Client: The target is a cupin type-2 domain-containing protein.

Target sequence: MADGGMTVTKFESKSHNNPDEVRSPDKTRVEVVRLPGFTLGRLNMEPGWKWSECVKPVVKTDSCQVSHVGYVVSGTLTVKMNDGTQKTFEPGTSYTIPPGHDAWVEGNERFVCIEVMSAEQFAKPA

Starting minibinder: WFFAHFFFPSPKDLMNALRANAREGPKSDKQRREVDALFLMAIEEFRENGMEKLRREAERAFREFRAKS

The predicted pose of the binder on its target:
């Protein structure tokens, strides 16, 4: 069964250097850009950032339960899944990360990525 | 639904986090400020998306949280 393609009906652009929103949780800066049908974030994490240290105290889950689709602009991130599987993402890497993980920035370079999420709850399984 | 997309998989998960924080109260001034910001963001997100039951619940939990701060 062939899936339908993504359809966009508006020709728009917006720079993450002048975003719709900026959020700065611990050791993080998220620059949010809203486009028709999609929200994109440029995420900037400082050296020493680790989800279980910086995010878990507020989110209150045993592990990150978010699904991520993204691309690494710079820096290096290691992701460890609850089953022990581990991958390290380098610049130029596209990735998906399913629920159930921890993650941390490697080394002393800021980690920068672009992540894409639907702004609506219409991203239901087909 | 902005900040939540990057840290919570659903409005229900965000509300679960708010309840847990309200029950526990803050353990430091830093955590108090972070959780205050979370409550305010969540209430606005629920309001903007027409989730009035969740908005009211979040406001009640915020009052409980503030009482422990």
């Amino acid at each position: 069964m062939a899936d339908g393609g993504m359809t966009v009906t508006k020709f728009e652009s917006k720079s993450h250097n002048n975003p719709d929103e900026v959020r700065s949780p611990d050791k993080t800066r998220v620059e949010v850009v809203r486009l028709p049908g999609f929200t994109l974030g440029r995420l900037n994490m400082e050296p020493g950032w680790k989800w279980s240290e910086c995010v878990k105290p507020v989110v209150k889950t045993d592990s990150c339960q978010v699904s991520h689709v993204g691309y690494v602009v710079s820096g290096t991130l290691t992701v460890k899944m609850n089953d022990g599987t581990q991958k390290t993402f380098e610049p130029g890497t596209s990735y998906t990360i399913p629920p159930g993980h921890d993650a941390w920035v490697e080394g002393n370079e800021r980690f920068v990525c672009i992540e894409v999420m639907s702004a609506e709850q219409f991203a239901k399984p087909a | 639904w902005f900040f939540a997309h990057f840290f919570f998989p659903s409005p229900k998960d965000l509300m679960n986090a708010l309840r847990a924080n309200a029950r526990e109260g803050p353990k430091s001034d830093k955590q108090r400020r972070e959780v205050d910001a979370l409550f305010l963001m969540a209430i606005e997100e629920f309001r903007e998306n027409g989730m009035e039951k969740l908005r009211r619940e979040a406001e009640r939990a915020f009052r409980e949280f503030r009482a422990k701060s």

Consultant: All structures and changes in binding discussed here are predictions, not measurements.

Client: Do the binder edits His5Phe, Pro9Ser, Asn21Leu and Leu38Met bring a gain in affinity?

Consultant: No, predicted affinity falls sharply. Phe5 adds packing on target Ala119 and Phe122, but Leu21 loses asparagine's hydrogen bond to the target's Val58 backbone, and binder Gln31 loses its bond to target Pro57. Those bonds may matter more than the extra packing, though no edit is isolated.

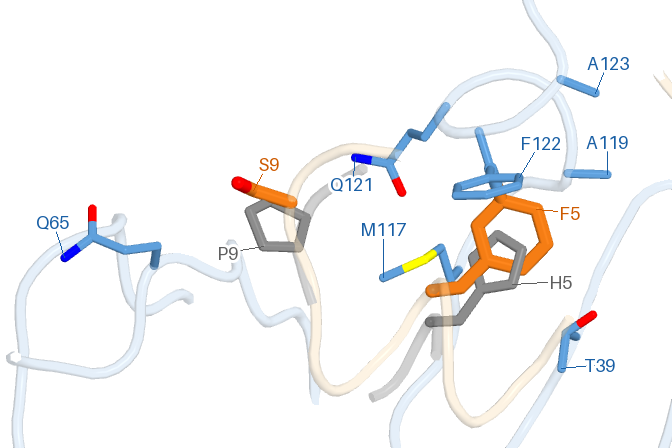
His5Phe and Pro9Ser near target Gln65, Met117 and Phe122, with old side chains gray, new ones orange and target residues blue. In every panel, a dashed line is a polar contact in that particular model; the discussion ignores those that don't recur across predictions.

Client: Is Ala20Ser expected to increase affinity?

Consultant: No, little change is expected. Serine rests against target Lys60 as alanine does, and its hydroxyl finds no apparent partner.

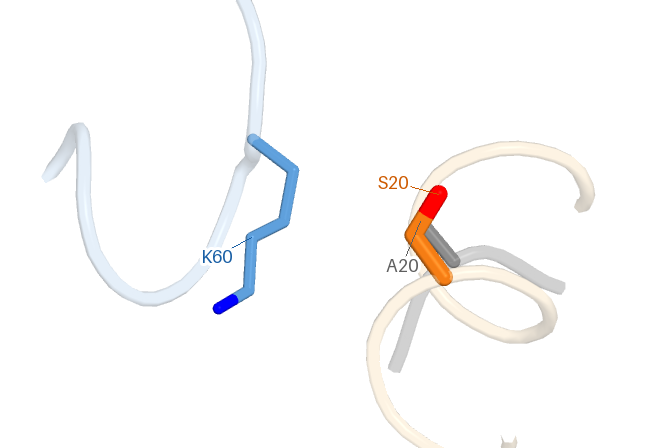
Ala20Ser beside target Lys60.

Client: What do Phe3Val, Phe6Ala, Lys30Arg and Glu34Ala do to the interaction?

Consultant: They loosen the modelled interaction. In the binder's first helix, Phe6 lies against target strand residues Gly41, Leu43, Glu115 and Met117, whereas alanine only grazes the surface. The binder also shifts position. Removing aromatic bulk is a plausible cause.

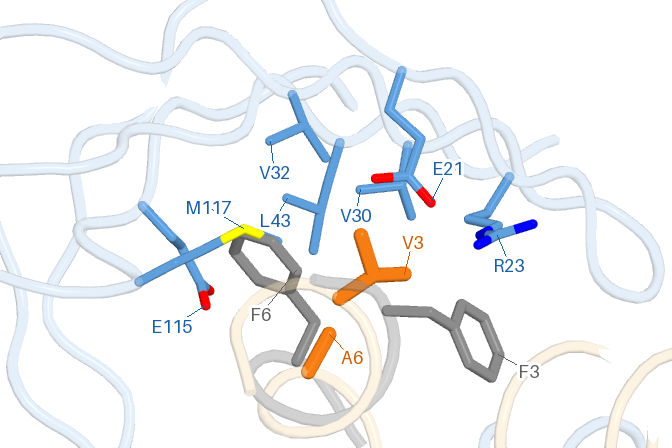
Phe6Ala and Phe3Val near target Arg23, Val32, Leu43 and Met117.

Client: Is the Pro9Glu variant a stronger binder?

Consultant: No, it is predicted to bind about as well. This loop residue trades packing on target Gln65 for hydrogen bonds to target Ser67, while binder Phe6 loses some contacts. Gains and losses may cancel.

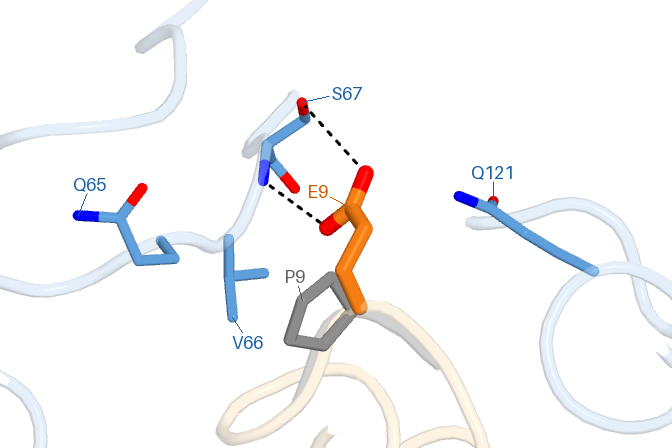
Pro9Glu near target Gln65 and Ser67.

Client: Do Phe8Tyr, Glu24Asp, Lys30Arg and Glu34Val improve affinity?

Consultant: No, they reduce computed affinity. Tyr8 still meets target Val59, and the salt bridges to target Lys60 and Asp26 survive. The shorter Asp24 no longer packs along that lysine, but the contacts offer no clear explanation.

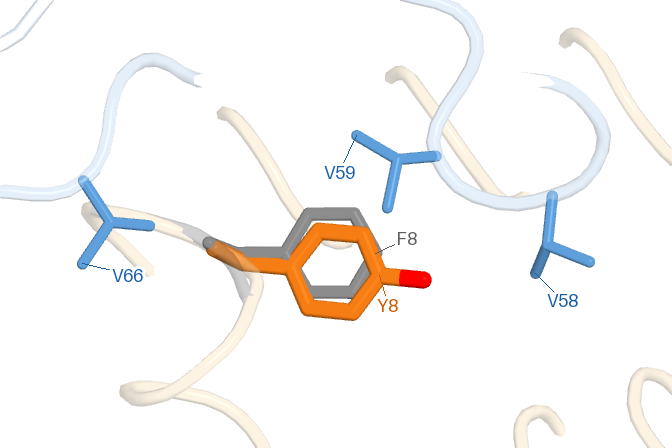
Phe8Tyr near target Val58, Val59 and Val66.

Client: Should we expect higher affinity from Phe2Leu, Phe6Tyr, Glu24Asp and Lys30Tyr?

Consultant: No, a decrease is expected. Tyr6 gains hydrogen bonds to target His68 and Glu115 but leaves Gly41, and binder His5 loses target Met117. Burying a hydroxyl may cost more than its bonds repay, although the other edits could be responsible.

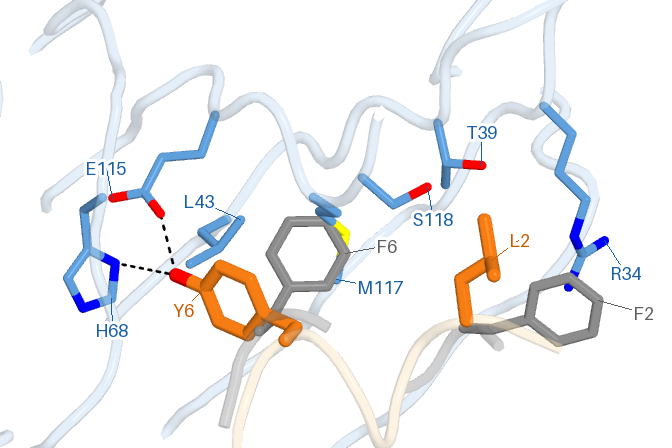
Phe6Tyr and Phe2Leu near target Thr39, His68 and Glu115.

Client: Say what Ala20Ile does to the interaction.

Consultant: It tightens the predicted interaction, and this variant replaces the starting design as the parent. Position 20, in the second helix, still touches target Lys60, but isoleucine probably covers more of the lysine's hydrocarbon stem than alanine or serine can. Binder Phe2 also reaches target Thr39, though that happens in steps without a gain too.

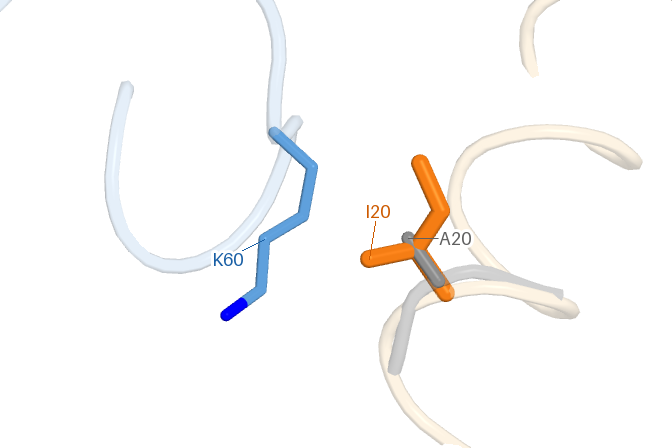
Ala20Ile beside target Lys60.

Client: Is the variant with Phe8Leu, Asn21Leu, Glu24Val and Glu44Asp a stronger binder?

Consultant: No, it is predicted to be far weaker, and its placement on the target is uncertain. In the parent, Phe8, Asn21 and Glu24 hold target Val58 through Lys60 by packing, a hydrogen bond and a salt bridge. Altering all of them may release that stretch.

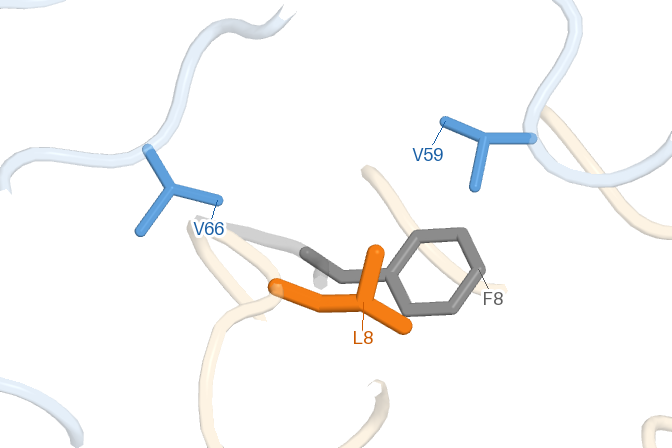
Phe8Leu near target Val59 and Val66, with the variant overlaid on the parent's pose.

Client: Is Leu54Asp a gain-of-affinity edit?

Consultant: No, predicted affinity is essentially unchanged. Neither side chain at this fourth-helix position makes lasting contact with the target.

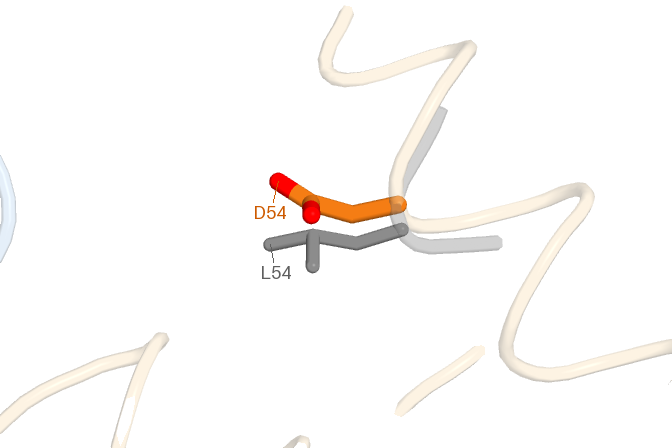
Leu54Asp, with no target residue near enough to show.

Client: Is Glu45Asp expected to raise affinity?

Consultant: No, it is expected to stay about level. Shortening this third-helix side chain withdraws its negative charge from target Glu21, so that repulsion probably costs little.

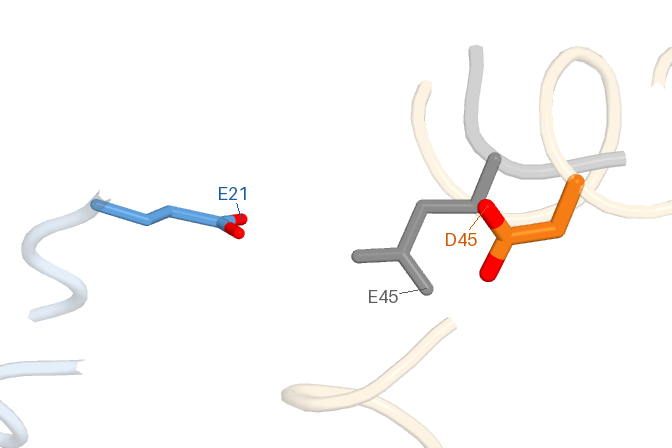
Glu45Asp near target Glu21.

Client: How do Phe2Asn, His5Ala, Asn16Arg and Asp36Ile affect the interaction?

Consultant: They tighten it in the prediction, and all four join Ile20 in the parent. Asn2 adds a hydrogen bond to target Arg34, and Ala5 keeps target Met117 while giving up Phe122. Arg16 bonds to the target's Lys60 backbone, presumably beyond asparagine's reach. Position 36 stays off the interface. This step alone cannot divide the credit.

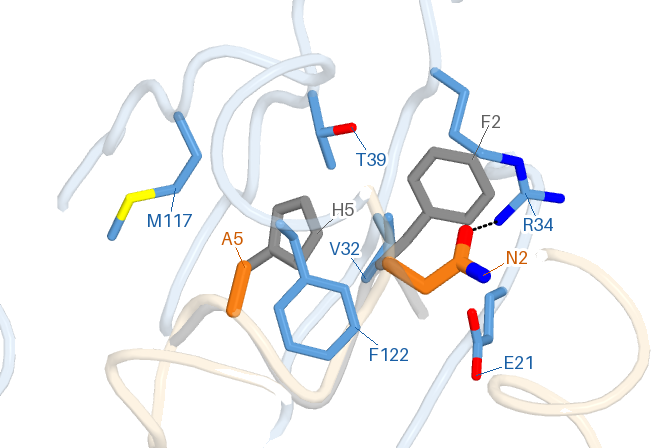
Phe2Asn and His5Ala near target Arg34, Thr39, Met117 and Phe122.

Client: Do Ala5Tyr, Phe6Arg, Phe8Asp and Pro9Trp make a stronger binder?

Consultant: No, a much weaker one is predicted. The binder moves, Arg6 loses phenylalanine's broad contact with the target strands, and Asp8 leaves target Val59. Charged side chains probably suit these largely nonpolar surfaces poorly.

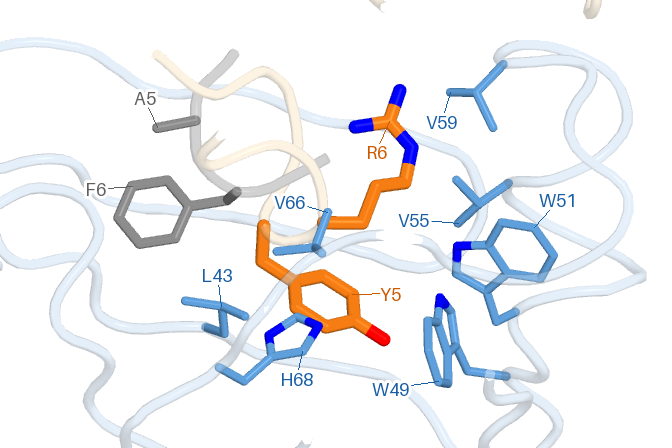
Phe6Arg and Ala5Tyr near target Leu43, Val66 and His68.

Client: Does Phe6Met alone bring a gain in affinity?

Consultant: No, it lowers computed affinity. Methionine keeps target Leu43 and Met117 and adds Val30, but loses Thr39, Leu40, Gly41 and Glu115. Binder Trp1, Asn2 and Phe7 lose packing too. Being hydrophobic seems insufficient here; the flat, rigid ring probably matters.

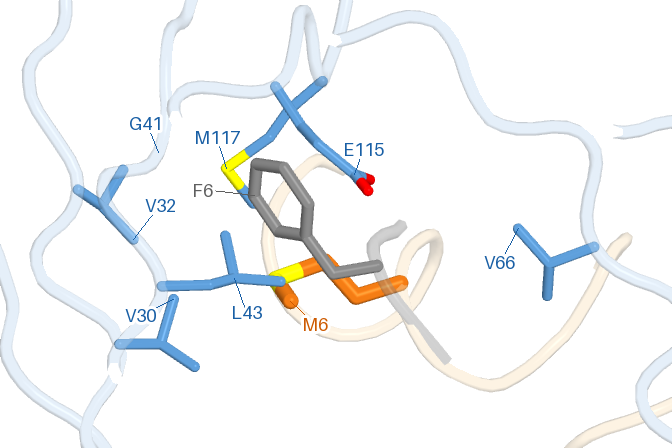
Phe6Met near target Val30, Gly41, Leu43 and Met117.

Client: Are Trp1Glu, Arg16Tyr, Ile20Leu and Glu34Gln expected to increase affinity?

Consultant: No, a large decrease is expected. Trp1 lies against target Ala119 and Phe122 and bonds through its backbone to target Thr39, while Glu1 merely brushes target Arg34. Tyr16 also loses the bond to target Lys60. These losses probably dominate, since Leu20 still meets that lysine and Gln34 gains packing on target Val58.

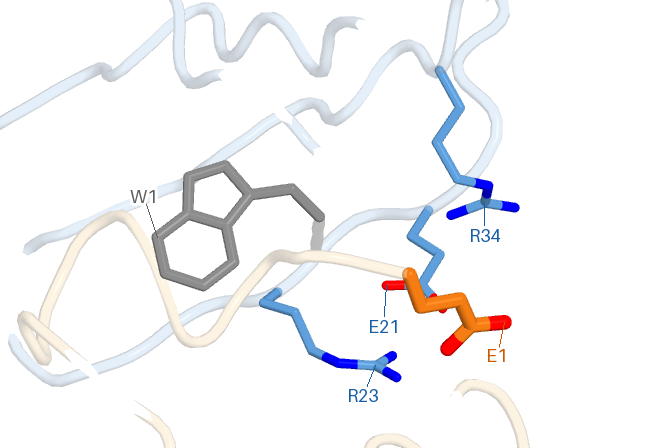
Trp1Glu near target Glu21, Arg23 and Arg34, with the parent overlaid on the variant's pose.

Client: What does Arg16His do to the interaction?

Consultant: It loosens the modelled interaction. The shorter histidine loses the hydrogen bond to the target's Lys60 backbone and finds no replacement. As a lone edit, it suggests that Arg16 contributes in its own right.

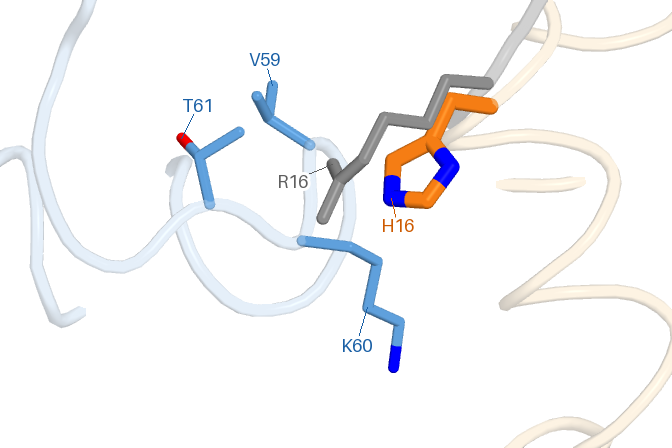
Arg16His near target Val59, Lys60 and Thr61.

Client: Is the variant with Ala5Thr, Arg16Glu, Gln31Lys and Glu34Arg a stronger binder?

Consultant: No, it is predicted to be far weaker, with no reliable bound arrangement. The parent's Arg16 and Gln31 bond to the target backbone at Lys60 and Pro57. Disrupting those bonds might outweigh any relief of repulsion between binder Glu34 and target Asp26.

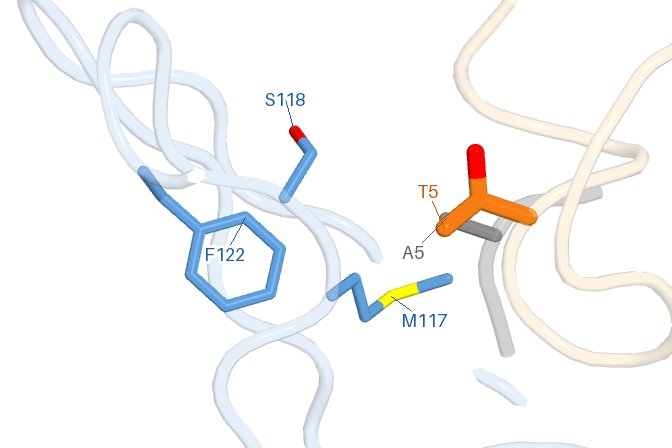
Ala5Thr near target Met117, Ser118 and Phe122.

Client: Do Phe7Leu, Arg16Tyr, Ala17Met and Ile20Leu improve affinity?

Consultant: No, predicted affinity drops steeply, and the binder cannot be placed with confidence. In the parent, Phe7 sits against target Pro25, Val30 and Val55, and Ala17 against target Val59. Leucine may underfill one site and methionine crowd the other, on top of losing Arg16, but that is conjecture.

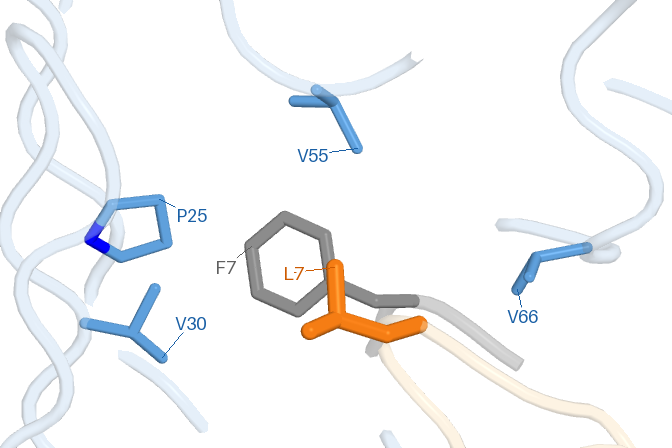
Phe7Leu near target Pro25, Val30 and Val55.

Client: Which design comes out best overall?

Consultant: The one carrying Phe2Asn, His5Ala, Asn16Arg, Ala20Ile and Asp36Ile. It is predicted to bind far better than the start, with a confidently modelled interface.

Its sequence: WNFAAFFFPSPKDLMRALRINAREGPKSDKQRREVIALFLMAIEEFRENGMEKLRREAERAFREFRAKS

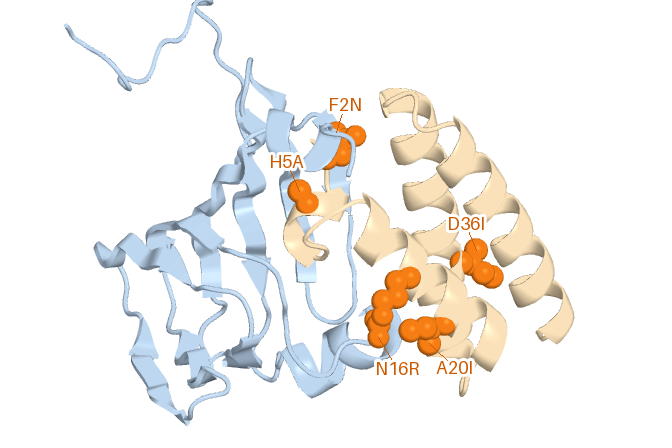
The final complex, with the target pale blue, the binder pale orange and side chains that differ from the start as orange spheres.

Client: What does this target want from a binder?

Consultant: The predictions favor an aromatic cluster around the binder's first helix. Phe6, against the target strands around Leu43 and Met117, has the best support: methionine alone is worse, as is every combination that replaces it. Binder Trp1, Phe3, Phe7 and Phe8 extend the packing to target Phe122, Pro25, Val30 and Val59, though their evidence comes from grouped edits.

They also favor a grip on target Pro57 through Lys60. Single edits support a bulky, nonpolar isoleucine at binder position 20 and a long hydrogen-bond donor, arginine, at 16. Binder Asn21 and Gln31 look worth keeping for their bonds to the target backbone, as does Glu24 for its salt bridge.

The predictions argue against shrinking or charging the aromatic cluster and against trading away those backbone bonds. Extra hydrogen bonds at binder position 9, or less repulsion at 45, bring no predicted benefit on their own.